# Designing a minibinder against a winged helix-turn-helix domain

A tryptophan flanked by acidic residues stands out on a helix of the target, a winged helix-turn-helix domain-containing protein from Halorutilus salinus. A 64-residue minibinder meets this site with its second and third helices.

Target sequence: MSEAETKGDTEPYAEDSVLTAVFGNHAEPKILAALLSEPDQDMNVTRIAELAGVSRKTVYEHLDRFVELGLVEQPREVAGSKMYVIDTEDDAAEKLADFEWGMIDRVAELRE

Starting binder: QSIAERIVEKAKSKSKNWFRFIRNIIKYLIEKKDEFGDDEEYKEVIKELKELADEVKAEFKARR

Backbone model:
Amino acid sequence: MSEAETKGDTEPYAEDSVLTAVFGNHAEPKILAALLSEPDQDMNVTRIAELAGVSRKTVYEHLDRFVELGLVEQPREVAGSKMYVIDTEDDAAEKLADFEWGMIDRVAELRE
Amino acid sequence: QSIAERIVEKAKSKSKNWFRFIRNIIKYLIEKKDEFGDDEEYKEVIKELKELADEVKAEFKARR
């Protein structure tokens, strides 16, 4: 039935996020939820993948589009790693956060 | 002090603007999801959070 115990330190944040509850268990809402959870701290792809609960390959497949759309800041390189963060000055990013806030009580009602 | 009050207090101390505040509120709520005894308690915490956050929202918007 169950494999081995999987009690690690790294439960994916996105699994219980508002965006995945509204839009489904897809890569895009998971990655956005992960980025929105850390608005003050840029992250490399490994950390984003951990929070989103997807592979690093999957994160790479979507990040450039979020940067092009302005939701994610142009990445900076630190020791050869690209570092990404949500663009808190972007109007659409703010509206996405407001959407989550407006939906959180409705999402809670679905869990009855 | 209620769970909602503790979450708001922590988020307010960590947040320089409304965007960060609601991000931190949602983050802390999700991180504490398994600590709620049932769905009714979870819904009540969210309701209280929204009430408390409305007061904080005015503070952030008034800083303009």

All structures and binding effects here are computed, and none has been tested experimentally. Each step mutates the best binder so far, called the parent sequence.

## Step 1: K61E

Would K61E, in binder helix 3, help or hurt the interaction?

Result: Hurt, and badly, the prediction says. Lys61 has no steady target contact, yet the variant cannot be placed reliably. Lost contacts do not explain this, but the new acid may repel the target's nearby Glu94.

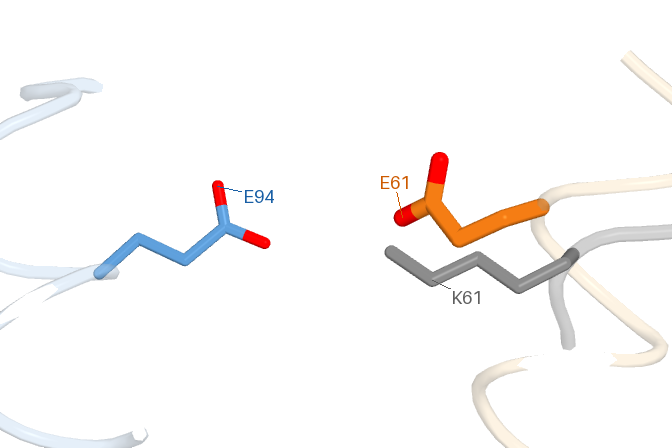
K61E overlaid on the parent's pose near target Glu94, with the old side chain gray, the new one orange and target residues blue. The close-ups each come from a single predicted structure, whose polar contacts are dashed; the text goes by what most predictions agree on, which may be fewer bonds.

## Step 2: A53K

Would A53K, in helix 3, be worth keeping?

Result: No, predicted binding declines sharply. Ala53 rests against the target's Trp101, whereas lysine leaves no dependable binding mode. A long, charged side chain probably crowds a spot that suits a methyl group.

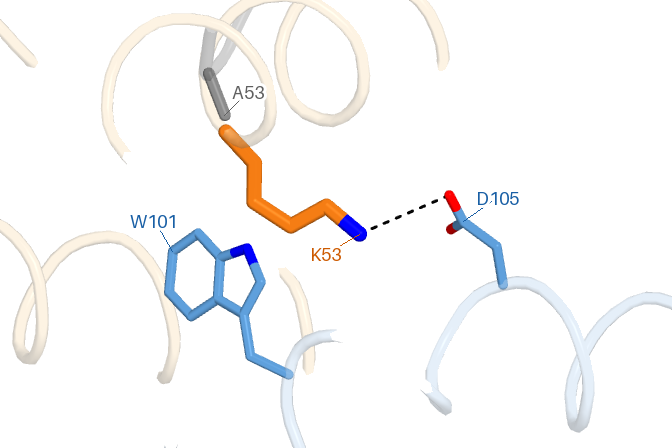
A53K beside target Trp101 and Asp105.

## Step 3: I46M and K50R

Would I46M and K50R, both in helix 3, change how the binder binds?

Result: No, predicted binding is essentially the same, so the parent sequence stays. Ile46 touches the target's Ile104 and Asp105, while methionine reaches Trp101 instead. Arg50 reproduces lysine's packing on Trp101, hydrogen bond to its backbone and salt bridge with Asp105, consistent with either base serving here.

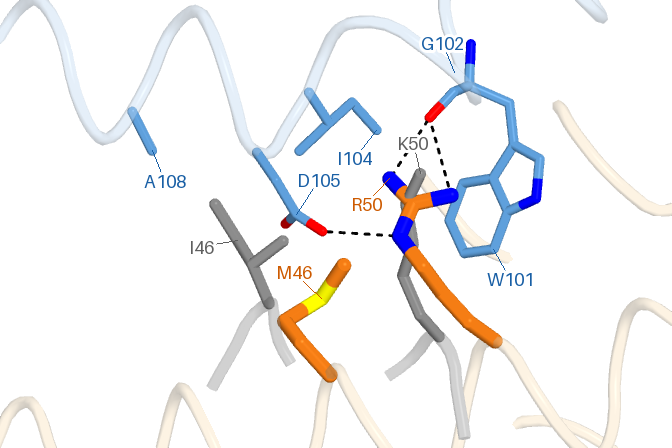
I46M and K50R among target Trp101, Ile104 and Asp105.

## Step 4: R23K and K50A

Would R23K in helix 2, together with K50A, help or hurt?

Result: Hurt severely, in the model, which finds no convincing complex. In the parent sequence, Arg23 hydrogen-bonds to the target's Leu36 backbone and pairs with Glu100. Alanine cannot supply Lys50's polar links to target Trp101 and Asp105, but the two mutations' effects cannot be separated.

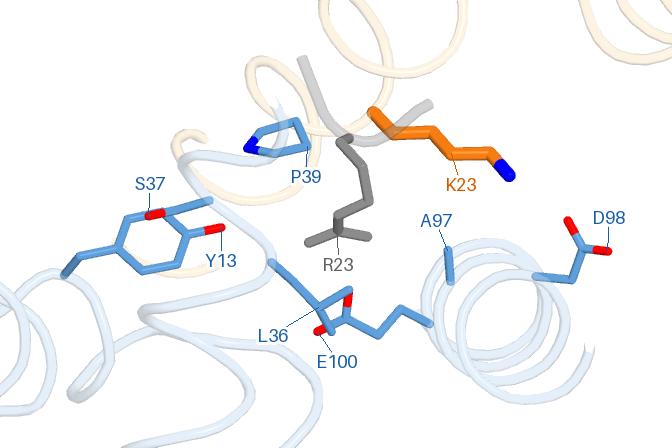
R23K overlaid on the parent's pose near target Leu36, Pro39 and Glu100.

## Step 5: K33D

Would K33D, in helix 2, be worth adopting?

Result: No, expected binding falls steeply and the placement becomes uncertain. Lys33 forms a salt bridge with the target's Asp16, although it also lies near the positive Arg111. Repulsion from Asp16 may outweigh any attraction between the new aspartate and Arg111.

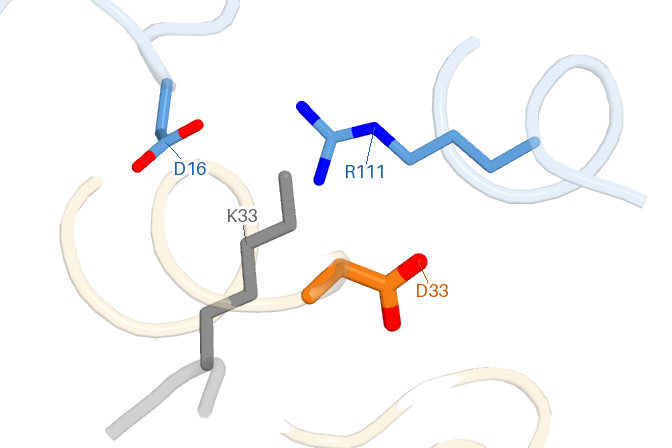
K33D overlaid on the parent's pose near target Asp16 and Arg111.

## Step 6: R23A

Would R23A leave the binder binding any differently?

Result: Yes, it is predicted to bind more strongly, and R23A joins the parent sequence. Alanine gives up arginine's hydrogen bond to target Leu36 and salt bridge with Glu100, keeping only the contact with Pro39. Meanwhile, binder Phe19 gains packing against Leu36. Removing bulk may let the helix settle better, outweighing the lost polar bonds.

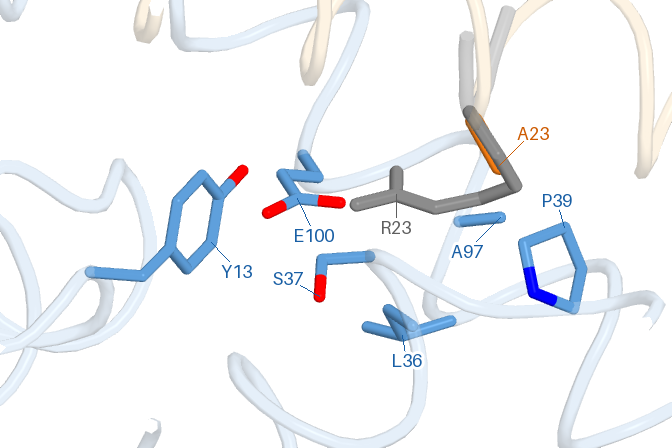
R23A beside target Leu36, Pro39 and Glu100.

## Step 7: K61R

Would K61R help or hurt?

Result: Neither, really, by prediction, and the parent sequence is unchanged. Neither lysine nor arginine holds a steady target contact here, and both carry a positive charge, unlike the glutamate of step 1.

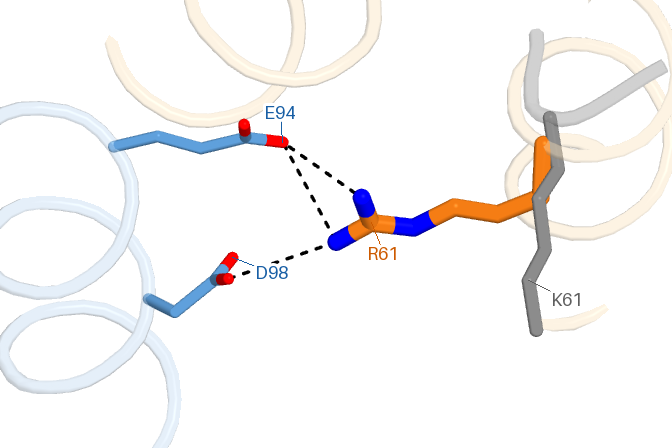
K61R near target Glu94 and Asp98.

## Step 8: A23E and K27Q

Would A23E and K27Q, both in helix 2, be worth keeping?

Result: No, computed binding declines greatly, with no reliable arrangement of the two proteins. Glu23 replaces a small group touching the target's Pro39 with an acid near Glu100. Gln27 lacks the charge that pairs Lys27 with target Glu38. Either change, or both, could be responsible.

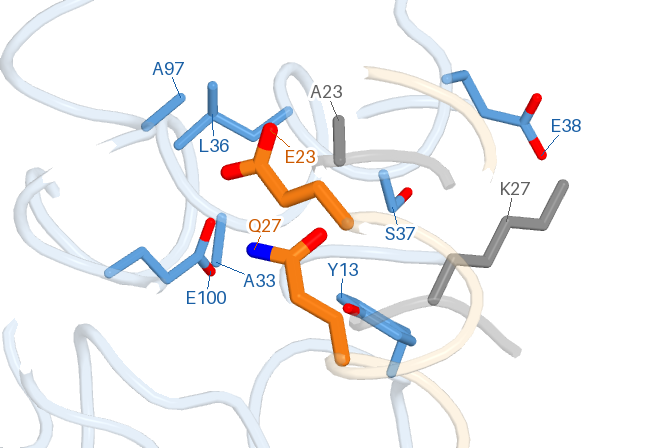
A23E and K27Q overlaid on the parent's pose near target Ser37, Glu38 and Glu100.

## Step 9: K33P

Would K33P make a difference to binding?

Result: Yes, it is predicted to be far weaker, and the binder's position is unresolved. Lys33 now lies against the target's Arg111 and hydrogen-bonds to it through the backbone. Proline removes the positive charge and may also distort helix 2.

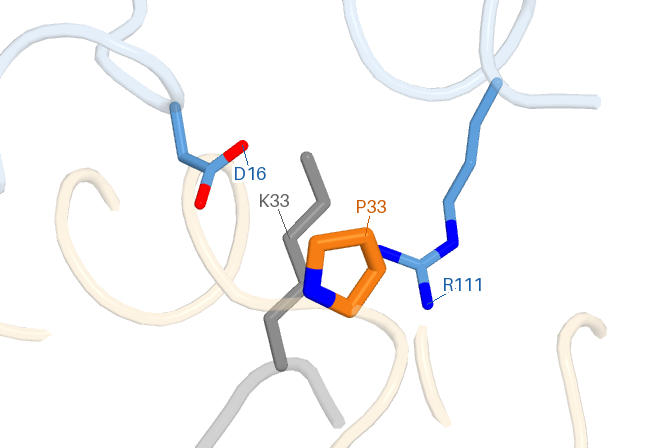
K33P overlaid on the parent's pose near target Asp16 and Arg111.

## Step 10: I26N

Would I26N, in helix 2, help or hurt?

Result: Neither, to judge by the prediction, so Ile26 stays. Isoleucine sits against the target's Glu100, Trp101 and Ile104, while asparagine only grazes Tyr13, Val18, Glu100 and Ile104. Binder Leu49 picks up contact with Trp101, which may compensate.

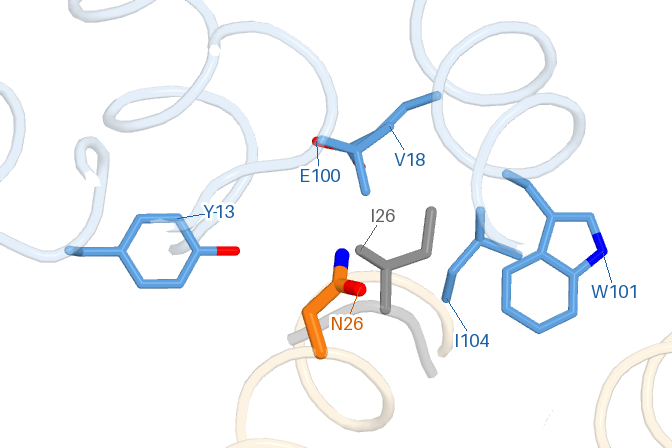
I26N among target Tyr13, Val18, Glu100, Trp101 and Ile104.

## Step 11: K43V and K47R

Would K43V and K47R, both in helix 3, be worth adopting?

Result: Yes, predicted binding improves greatly, and both enter the parent sequence. Val43 preserves lysine's packing on the target's Ala108 and Glu109 but loses the Glu109 salt bridge. Arg47 takes over that bridge from a position that had no steady contact. Elsewhere, binder Glu31 gains contact with target Tyr13, while binder Asp39 and Tyr42 lose theirs with Arg111.

Dividing the work between a compact nonpolar residue and a long cation may suit this patch, though neither mutation is tested alone.

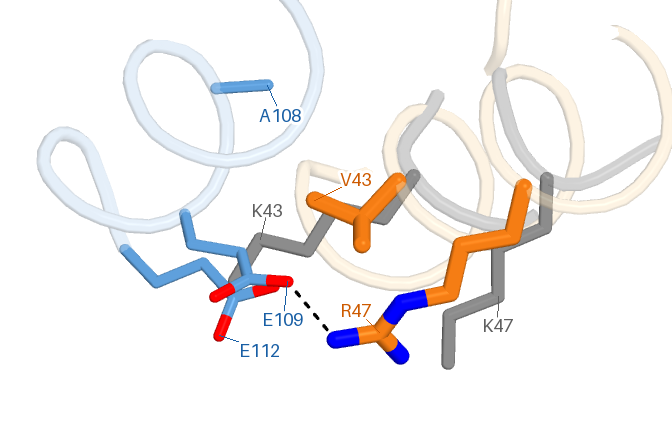
K43V and K47R beside target Ala108, Glu109 and Glu112.

## Step 12: R20S

Would R20S, in helix 2, alter binding?

Result: Yes, the model expects weaker binding. Arg20 lies along the target's Pro39, Asp40 and Thr88, forming a salt bridge with Asp40 and a hydrogen bond to Thr88. Serine still touches Pro39 and hydrogen-bonds to Asp40, but apparently lacks the reach and charge to tie these loops together.

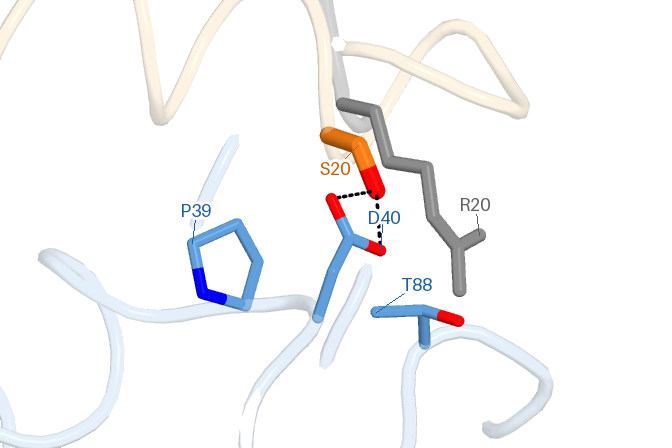
R20S beside target Pro39, Asp40 and Thr88.

## Step 13: R20A and I26E

Would R20A combined with I26E help or hurt?

Result: Hurt, by a wide predicted margin. Of arginine's target contacts, Ala20 keeps only Pro39. Glu26 gains a hydrogen bond to the target's Val18 backbone, but leaves Trp101 and brings negative charge close to Glu100. Both changes plausibly contribute.

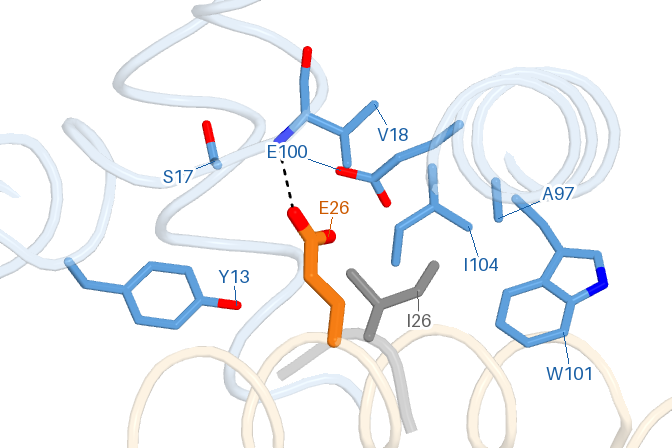
I26E among target Val18, Glu100, Trp101 and Ile104.

## Step 14: K61R

Would K61R be worth keeping in the current parent sequence?

Result: No, predicted binding declines. Lys61 now forms a salt bridge with the target's Glu94, whereas arginine finds no lasting partner. In step 7 there was no bridge to lose, which may explain why the same mutation was neutral then.

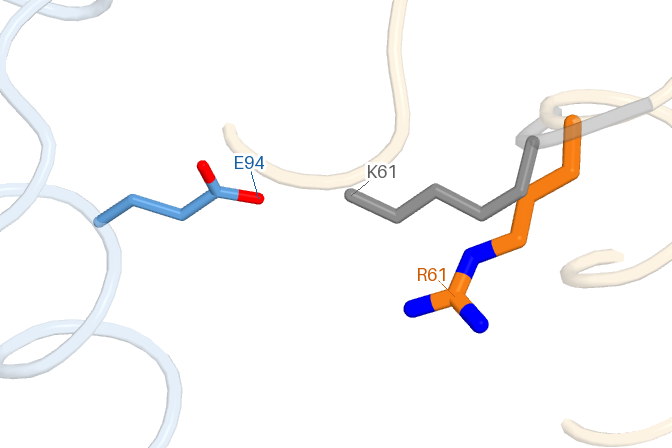
K61R near target Glu94.

## Step 15: I26Q and K33E

Would I26Q with K33E leave binding any different?

Result: Yes, weaker, according to the model. Gln26 trades isoleucine's packing on target Glu100, Trp101 and Ile104 for a hydrogen bond to Glu100. Glu33 removes the like-charge pairing with target Arg111 but gains no steady contact. Binder Arg20 also loses its hold on Thr88. The loss cannot be assigned to either mutation.

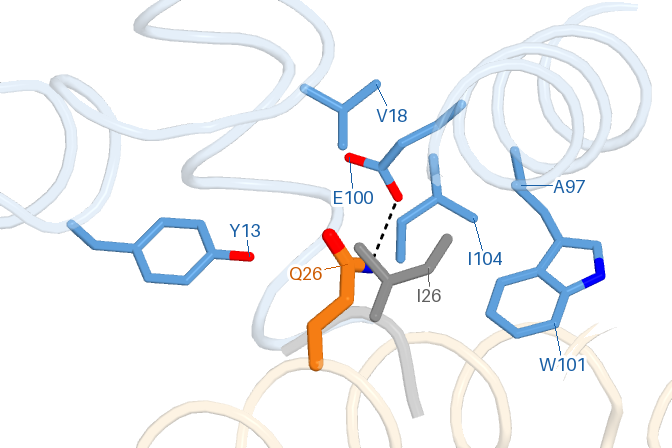
I26Q among target Glu100, Trp101 and Ile104.

## Step 16: K33E

Would K33E alone help or hurt?

Result: Hurt heavily, in the prediction, leaving no trustworthy complex. Lys33's only notable encounter here is with the like-charged target Arg111, so its contacts explain neither this loss nor the milder one alongside I26Q. As with aspartate, repulsion from target Asp16 is a possibility.

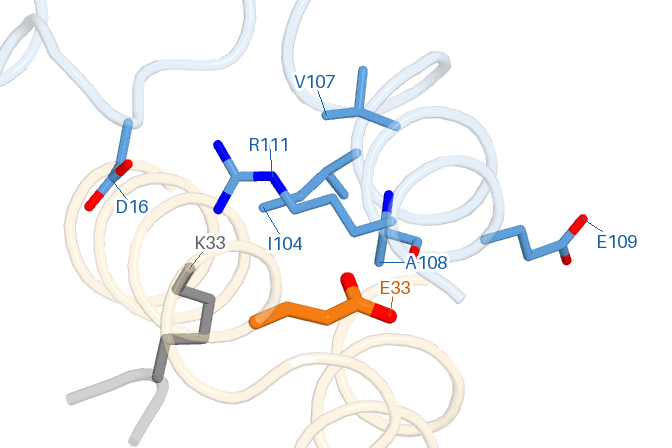
K33E overlaid on the parent's pose near target Asp16, Glu109 and Arg111.

## What this target wants from a binder

The best design comes from step 11 and carries R23A, K43V and K47R. Its interface is modeled confidently, and its predicted binding is far better than the starting binder's.

Final binder: QSIAERIVEKAKSKSKNWFRFIANIIKYLIEKKDEFGDDEEYVEVIRELKELADEVKAEFKARR

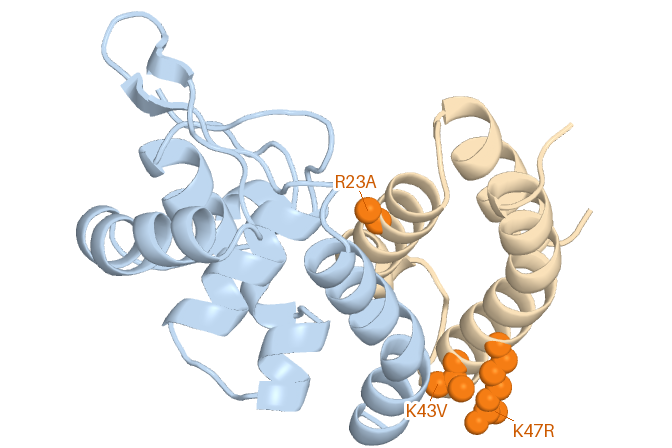
The final complex, with the target pale blue, the binder pale orange and side chains that differ from the start as orange spheres.

The predictions favor a largely nonpolar center. Binder Trp18, Ile22, Ile25, Ile26 and Ala53 surround the target's Trp101, while binder Phe19 fits among Leu36, Pro39, Ile86 and Ala97. Small side chains suit binder positions 23 and 53, and position 26 tolerates asparagine.

Around that center, they favor positive charges facing target acids: binder Arg20 with Asp40, Lys27 with Glu38, Arg47 with Glu109 (alongside Val43), Lys50 with Asp105 and Lys61 with Glu94. Lysine is also preferred at binder position 33, despite the nearby target Arg111.

They disfavor acids at binder positions 33 and 61, proline at 33, lysine at 53 and shortening Arg20. Acids at 23 and 26 are suspect too, though tested only with other mutations. A salt bridge alone does not justify a residue, since predicted binding improves when Arg23 gives way to alanine.